Designing a minibinder against a CcdB family protein

The target is a CcdB family protein from Phenylobacterium.

Target sequence: MRQFDVLQNPNSATRQYSPFVVVLQSHHLDPLDTIFLAPLVIDAQRQMSSLDISIEFEGRHLVLAIAEAAGVPRQGLGRALGSVVEHEEEIRRAFDPLMTGF

Starting binder: MSLREALKELVEEILKEFPGSSPKDKEALLKILDSMSDEEFRRNPEEIFFDIALFLLTILNKNAKSPEQRKRFKKKLRELRRAARKESQ

Every structure and binding outcome here comes from a model, and none has been measured.

1. The first candidate is S66->T, at a binder loop residue with no persistent target contact. The substitution has essentially no effect on predicted binding. Threonine does not engage the target either, so its extra methyl probably has nothing to work against. The starting design remains the current lead.

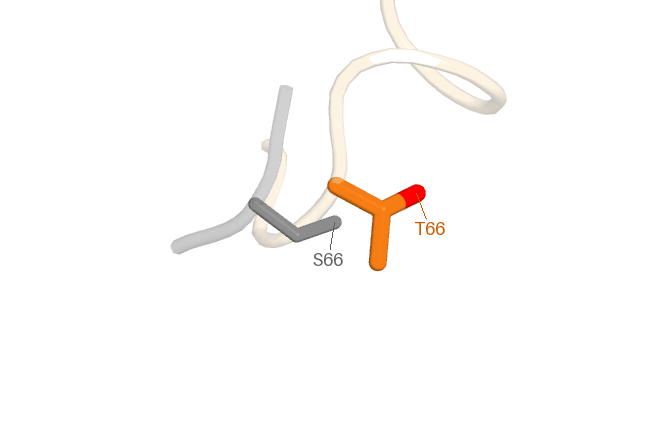
S66->T, with no target residue near enough to draw; close-ups show the old side chain gray, the new one orange and target residues blue. In every panel, a dashed line is a polar contact in that particular model; the text counts only contacts that most of the models share.

2. D51->V replaces a helix 4 aspartate that hydrogen-bonds to target S26, backbone included, and rests against target S26 and L29. The bottom line is poorer predicted binding. The model cannot place this candidate with confidence, so its contacts are unknown, but valine's side chain cannot make those hydrogen bonds. D51 stays.

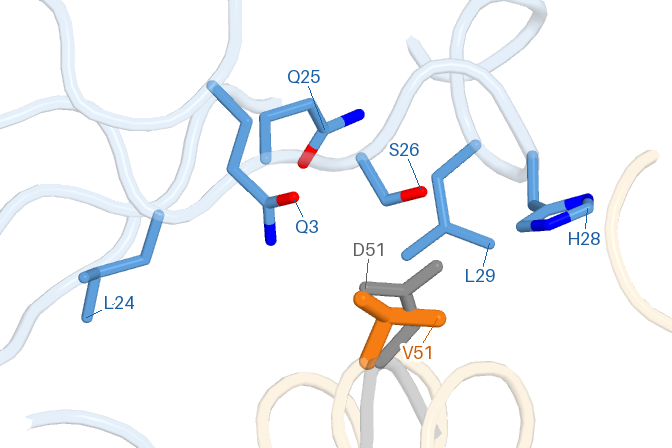
D51->V beside target Q25, S26, H28 and L29.

3. A53->P changes a helix 4 alanine that lies against target M99. This is expected to weaken the complex. Proline only grazes M99, and lacking an amide hydrogen, it probably disturbs the helix. Binder M36 now meets target H28 and binder R85 pairs with target D96, but the candidate is dropped.

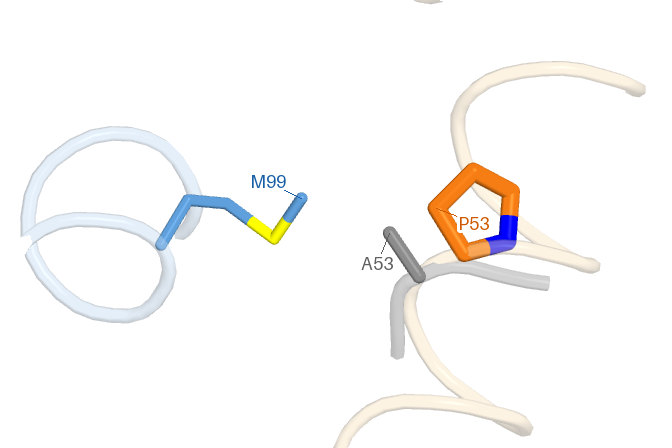
A53->P next to target M99.

4. In T58->V + K74->L, the helix 4 threonine contacts target F36, while the helix 5 lysine just brushes target L98 and M99. With this pair, the binder is predicted to bind more avidly. V58 keeps F36 and adds target A69 and A70, whereas L74 stays marginal. Trading a hydroxyl for a methyl plausibly suits that nonpolar patch, though neither substitution is tested alone. Both enter the current lead.

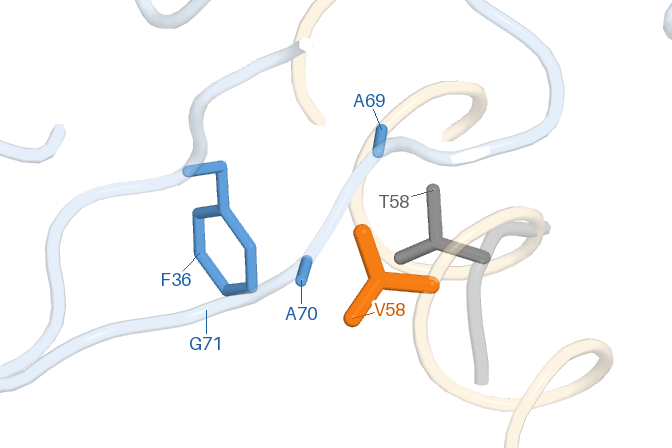
T58->V with target F36, A69, A70 and G71.

5. A28->F enlarges a helix 2 residue that sits against target P31 and L32. It weakens predicted binding. The ring finds no new partner, while binder I32 loses target P31 and binder A53 loses target M99. The bulk may be easing the two proteins apart, and the alanine is retained.

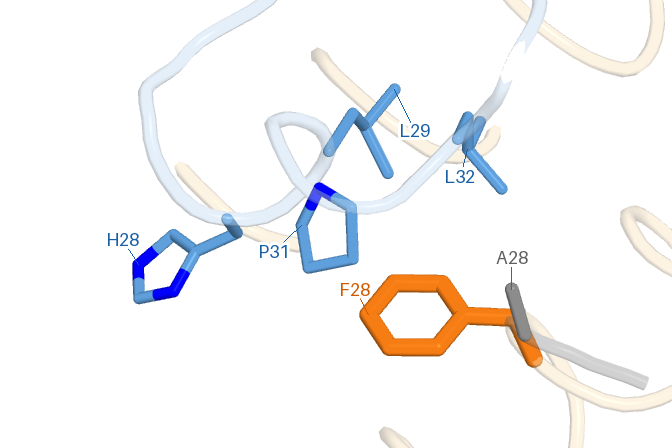
A28->F facing target H28, L29, P31 and L32.

6. F50->L removes a helix 4 ring that leans on target R92 and F95. The bottom line is that predicted binding is about the same. Leucine keeps F95 and gives up R92, which suggests that neither the ring nor the R92 contact is essential. The current lead keeps F50.

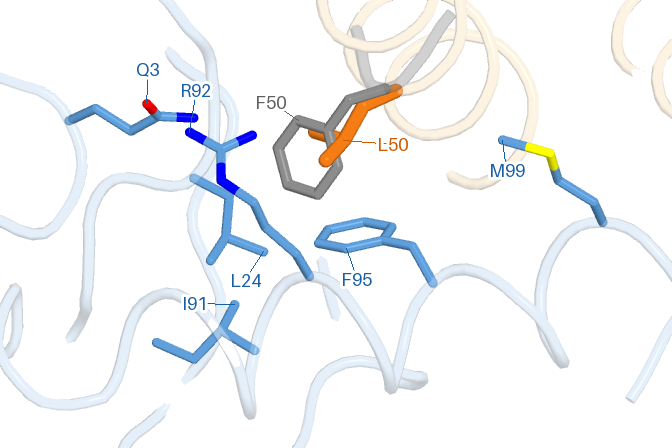
F50->L near target L24, R92 and F95.

7. L54->Q alters a helix 4 leucine nestled among target L24, Q25, F36 and F95. It is expected to weaken the complex. Glutamine hydrogen-bonds to the L24 backbone and still touches F95, but loses Q25 and F36, and binder V58 loses target A70. The hydrogen bond probably does not repay putting an amide in a largely hydrophobic site. L54 stays.

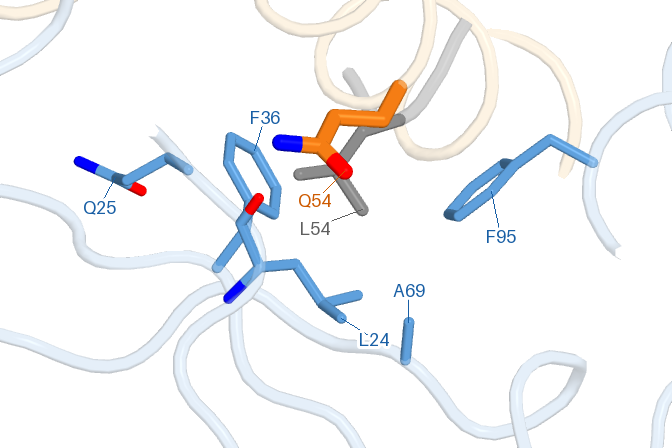
L54->Q among target L24, Q25, F36 and F95.

8. L29->Y + L54->F changes that same leucine along with binder L29, which sits in helix 2 and only skims target L29 and L32. The resulting binder is predicted to bind less avidly. Y29 settles against target L29, but F54 holds only target L24 and F95. Binder A28 also loses target P31, and binder A53 loses target M99. Either ring could be crowding the interface, and neither is kept.

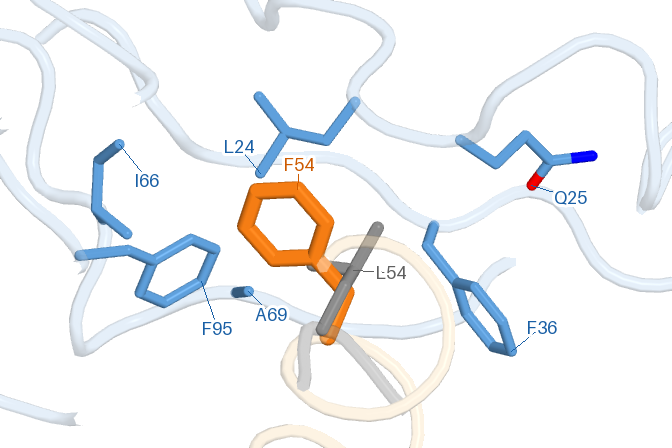
L54->F with target L24, Q25, F36 and F95.

9. F50->L + L54->A shrinks both the residue on target R92 and F95 and the one among target L24, Q25, F36 and F95. The pair weakens predicted binding and is set aside. L50 keeps both partners this time, but A54 no longer reaches L24 or Q25, and binder E47 trades its packing on target S26 and H28 for R92. Since F50->L alone is neutral, the likely cause is an alanine too small for the site.

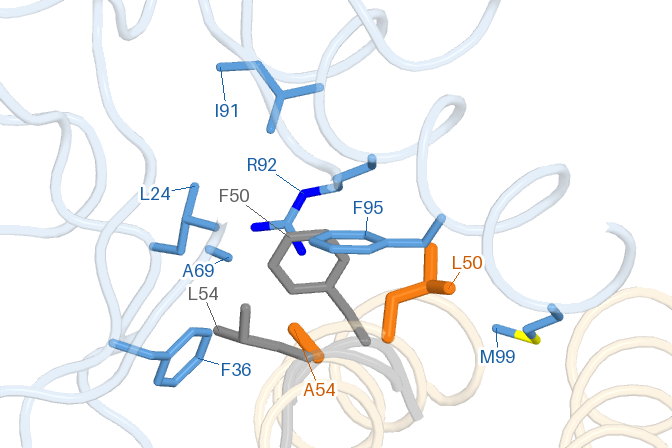
F50->L + L54->A with target L24, F36, R92 and F95.

10. F50->Y + A53->R varies the ring on target R92 and F95 and the alanine on target M99. On balance, predicted binding is unaffected. Y50 adds packing and a backbone hydrogen bond with target L24, while R53 contacts target F95, bonds to its backbone and forms a salt bridge with target D96. Losses may offset these gains, as binder A28, V58 and R78 let go of target L32, A69 and T100, respectively. The current lead is unchanged.

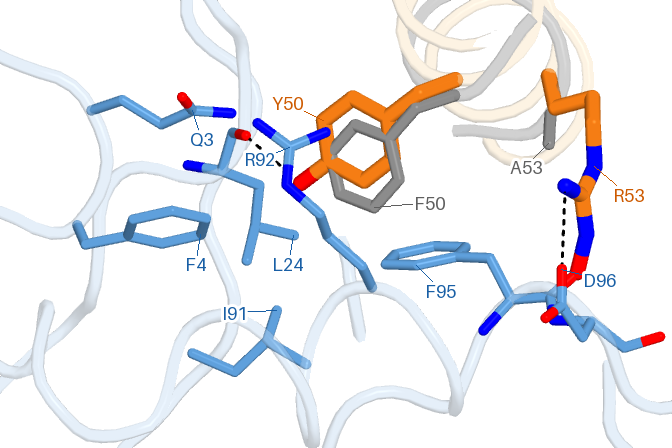
F50->Y + A53->R with target L24, R92, F95 and D96.

11. D51->L returns to the aspartate that hydrogen-bonds to target S26 and touches target L29. The substitution is expected to weaken the complex. Leucine rests on target Q25 and L29 without those bonds, binder E47 and I48 lose their packing on target H28, and binder I32 loses target P31. As with valine, a hydrocarbon seems a poor replacement for the carboxylate, so D51 remains.

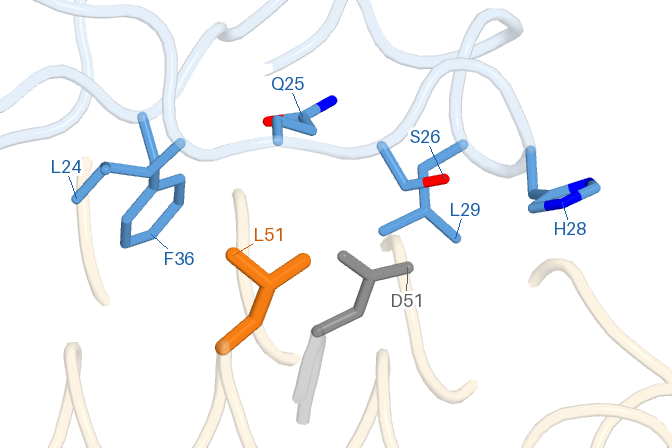
D51->L beside target Q25, S26, H28 and L29.

12. F55->V trims a helix 4 residue that, in the current lead, contacts target F36. With it, the binder is expected to bind more avidly. Valine keeps F36, and helix 2 rearranges its contacts: binder E27, A28 and K31 pick up target L32, F36 and L29, respectively. Binder D25 leaves target L32 and D33, giving up a backbone hydrogen bond but also a close approach of like charges. The smaller side chain may let the surfaces settle together better. V55 joins the current lead.

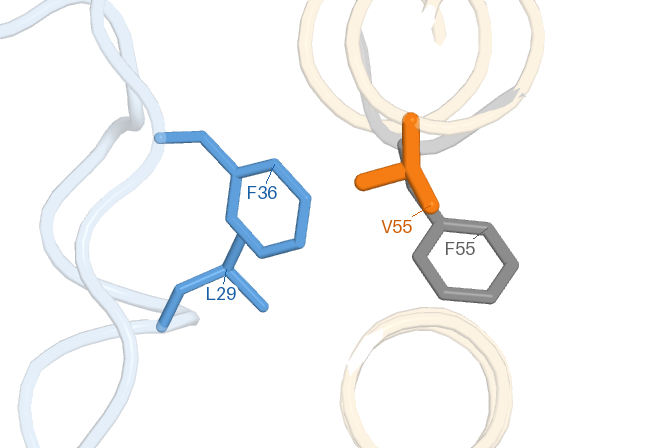
F55->V with target L29 and F36.

13. L57->F + N61->K changes two helix 4 residues, a leucine now touching target I66 and an asparagine hydrogen-bonded to the target A67 backbone. The pair improves predicted binding. F57 lies against target A67 and L98, and K61 bonds to the backbones of target A67 and A69. The binder also shifts, restoring its K24 salt bridge to target D33 and shedding the contacts just gained by its E27, A28 and K31. Greater reach may help at either position, but the credit cannot be divided. Both are carried forward.

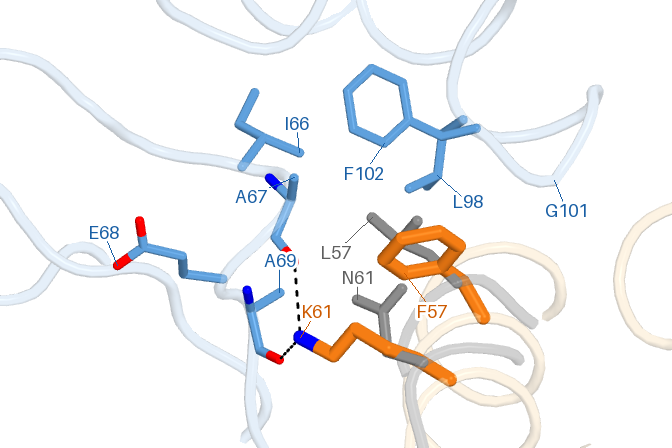
L57->F + N61->K with target I66, A67, A69 and L98.

14. In L54->F + V58->S, the leucine currently contacts target L24, Q25 and F36, and the valine covers target F36, A69 and A70. The bottom line is much poorer predicted binding. F54 touches L24, F36 and F95 but not Q25, and S58 keeps only F36. Hydrogen bonds from binder E47 to target H28 and from binder R70 to the target G101 backbone disappear. An oversized ring and a small polar residue on a nonpolar patch could both contribute, and neither is adopted.

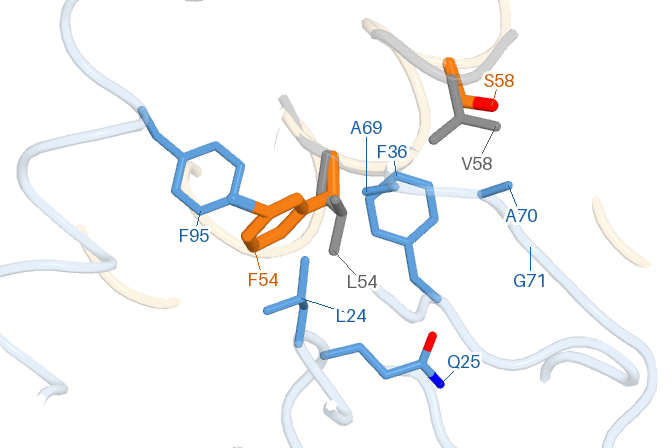
L54->F + V58->S with target L24, F36, A69, A70 and F95.

15. L54->Q is tried again, now in a lead where the leucine meets target L24, Q25 and F36. It is expected to weaken the complex greatly. Glutamine again bonds to the L24 backbone and touches F95 while losing Q25 and F36, and binder E47 loses its hydrogen bond to target H28. None of the replacements here keeps Q25, which suggests that leucine's shape matters along with its hydrophobicity. L54 is retained.

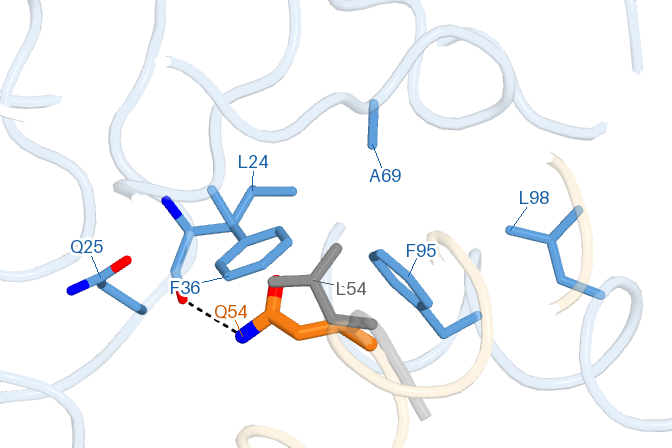
L54->Q among target L24, Q25, F36, F95 and L98.

16. D51->T + L77->M changes the aspartate bonded to target S26 and a helix 5 leucine resting on target M99. This binder is predicted to bind far less avidly. M77 keeps M99, and T51 still hydrogen-bonds to S26, though no longer to its backbone. Binder E47 swaps its hydrogen bond with target H28 for one with S26 and a salt bridge to target R92. The earlier results at position 51 make threonine the likelier culprit, although it is not isolated. The current lead stands.

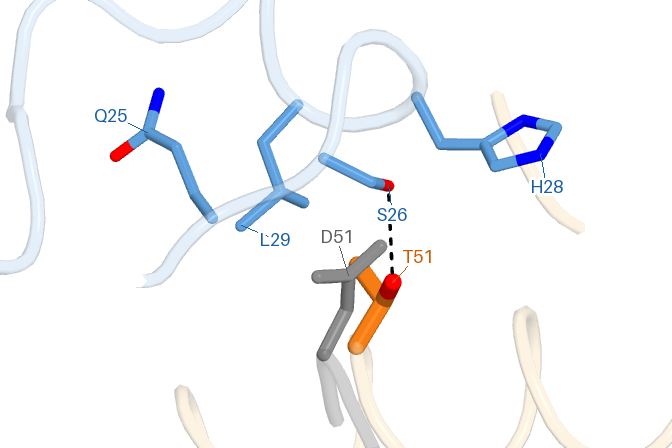
D51->T beside target Q25, S26, H28 and L29.

17. P67->K replaces a helix 5 proline that has no lasting contact with the target. It improves predicted binding. Lysine lies against target F102, and binder F57 now reaches target G101 and F102 as well. The long aliphatic stem probably helps enclose the target's C-terminal residue, and removing proline may also let the helix adjust. This candidate becomes the current lead.

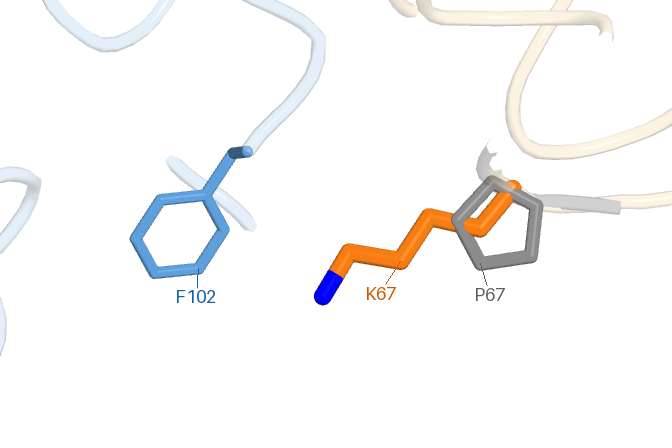
P67->K next to target F102.

The best design carries F55->V + L57->F + T58->V + N61->K + P67->K + K74->L. It is predicted to bind far better than the starting binder, and its interface is modelled with confidence.

Final binder: MSLREALKELVEEILKEFPGSSPKDKEALLKILDSMSDEEFRRNPEEIFFDIALVLFVILKKNAKSKEQRKRFLKKLRELRRAARKESQ

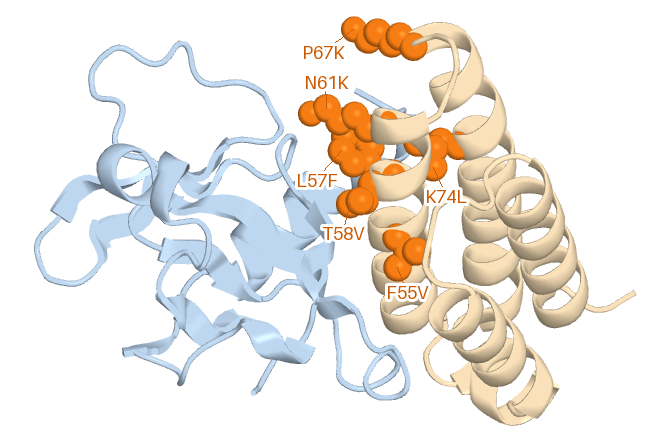
The final complex, with the target pale blue, the binder pale orange and side chains that differ from the start as orange spheres.

For this target, the predictions favor an interface centred on binder helix 4. Position 51 prefers aspartate, hydrogen-bonded to target S26 and its backbone, with binder E47 and I48 alongside at target H28. Position 54 prefers leucine against target L24, Q25 and F36. Compact hydrophobic residues suit the rest of the F36 patch, with valine at 55 and, on evidence from paired substitutions, at 58. Position 50 is more forgiving, accepting phenylalanine, leucine or tyrosine against target F95.

Toward the target's C-terminus, the predictions favor longer side chains: binder F57 and K67 around target F102, and binder K61, introduced together with F57, at the target A67 backbone. The binder's K24 and R81 form salt bridges to target D33 and D96, and its R70, K71 and R78 bond to the backbone of the target's tail, though none of these is varied.

The predictions argue against valine, leucine and probably threonine at 51, a polar, smaller or aromatic residue at 54, proline at 53 and a bulky ring at 28. Extra hydrogen bonds or salt bridges are not expected to strengthen binding when they come at the cost of existing packing.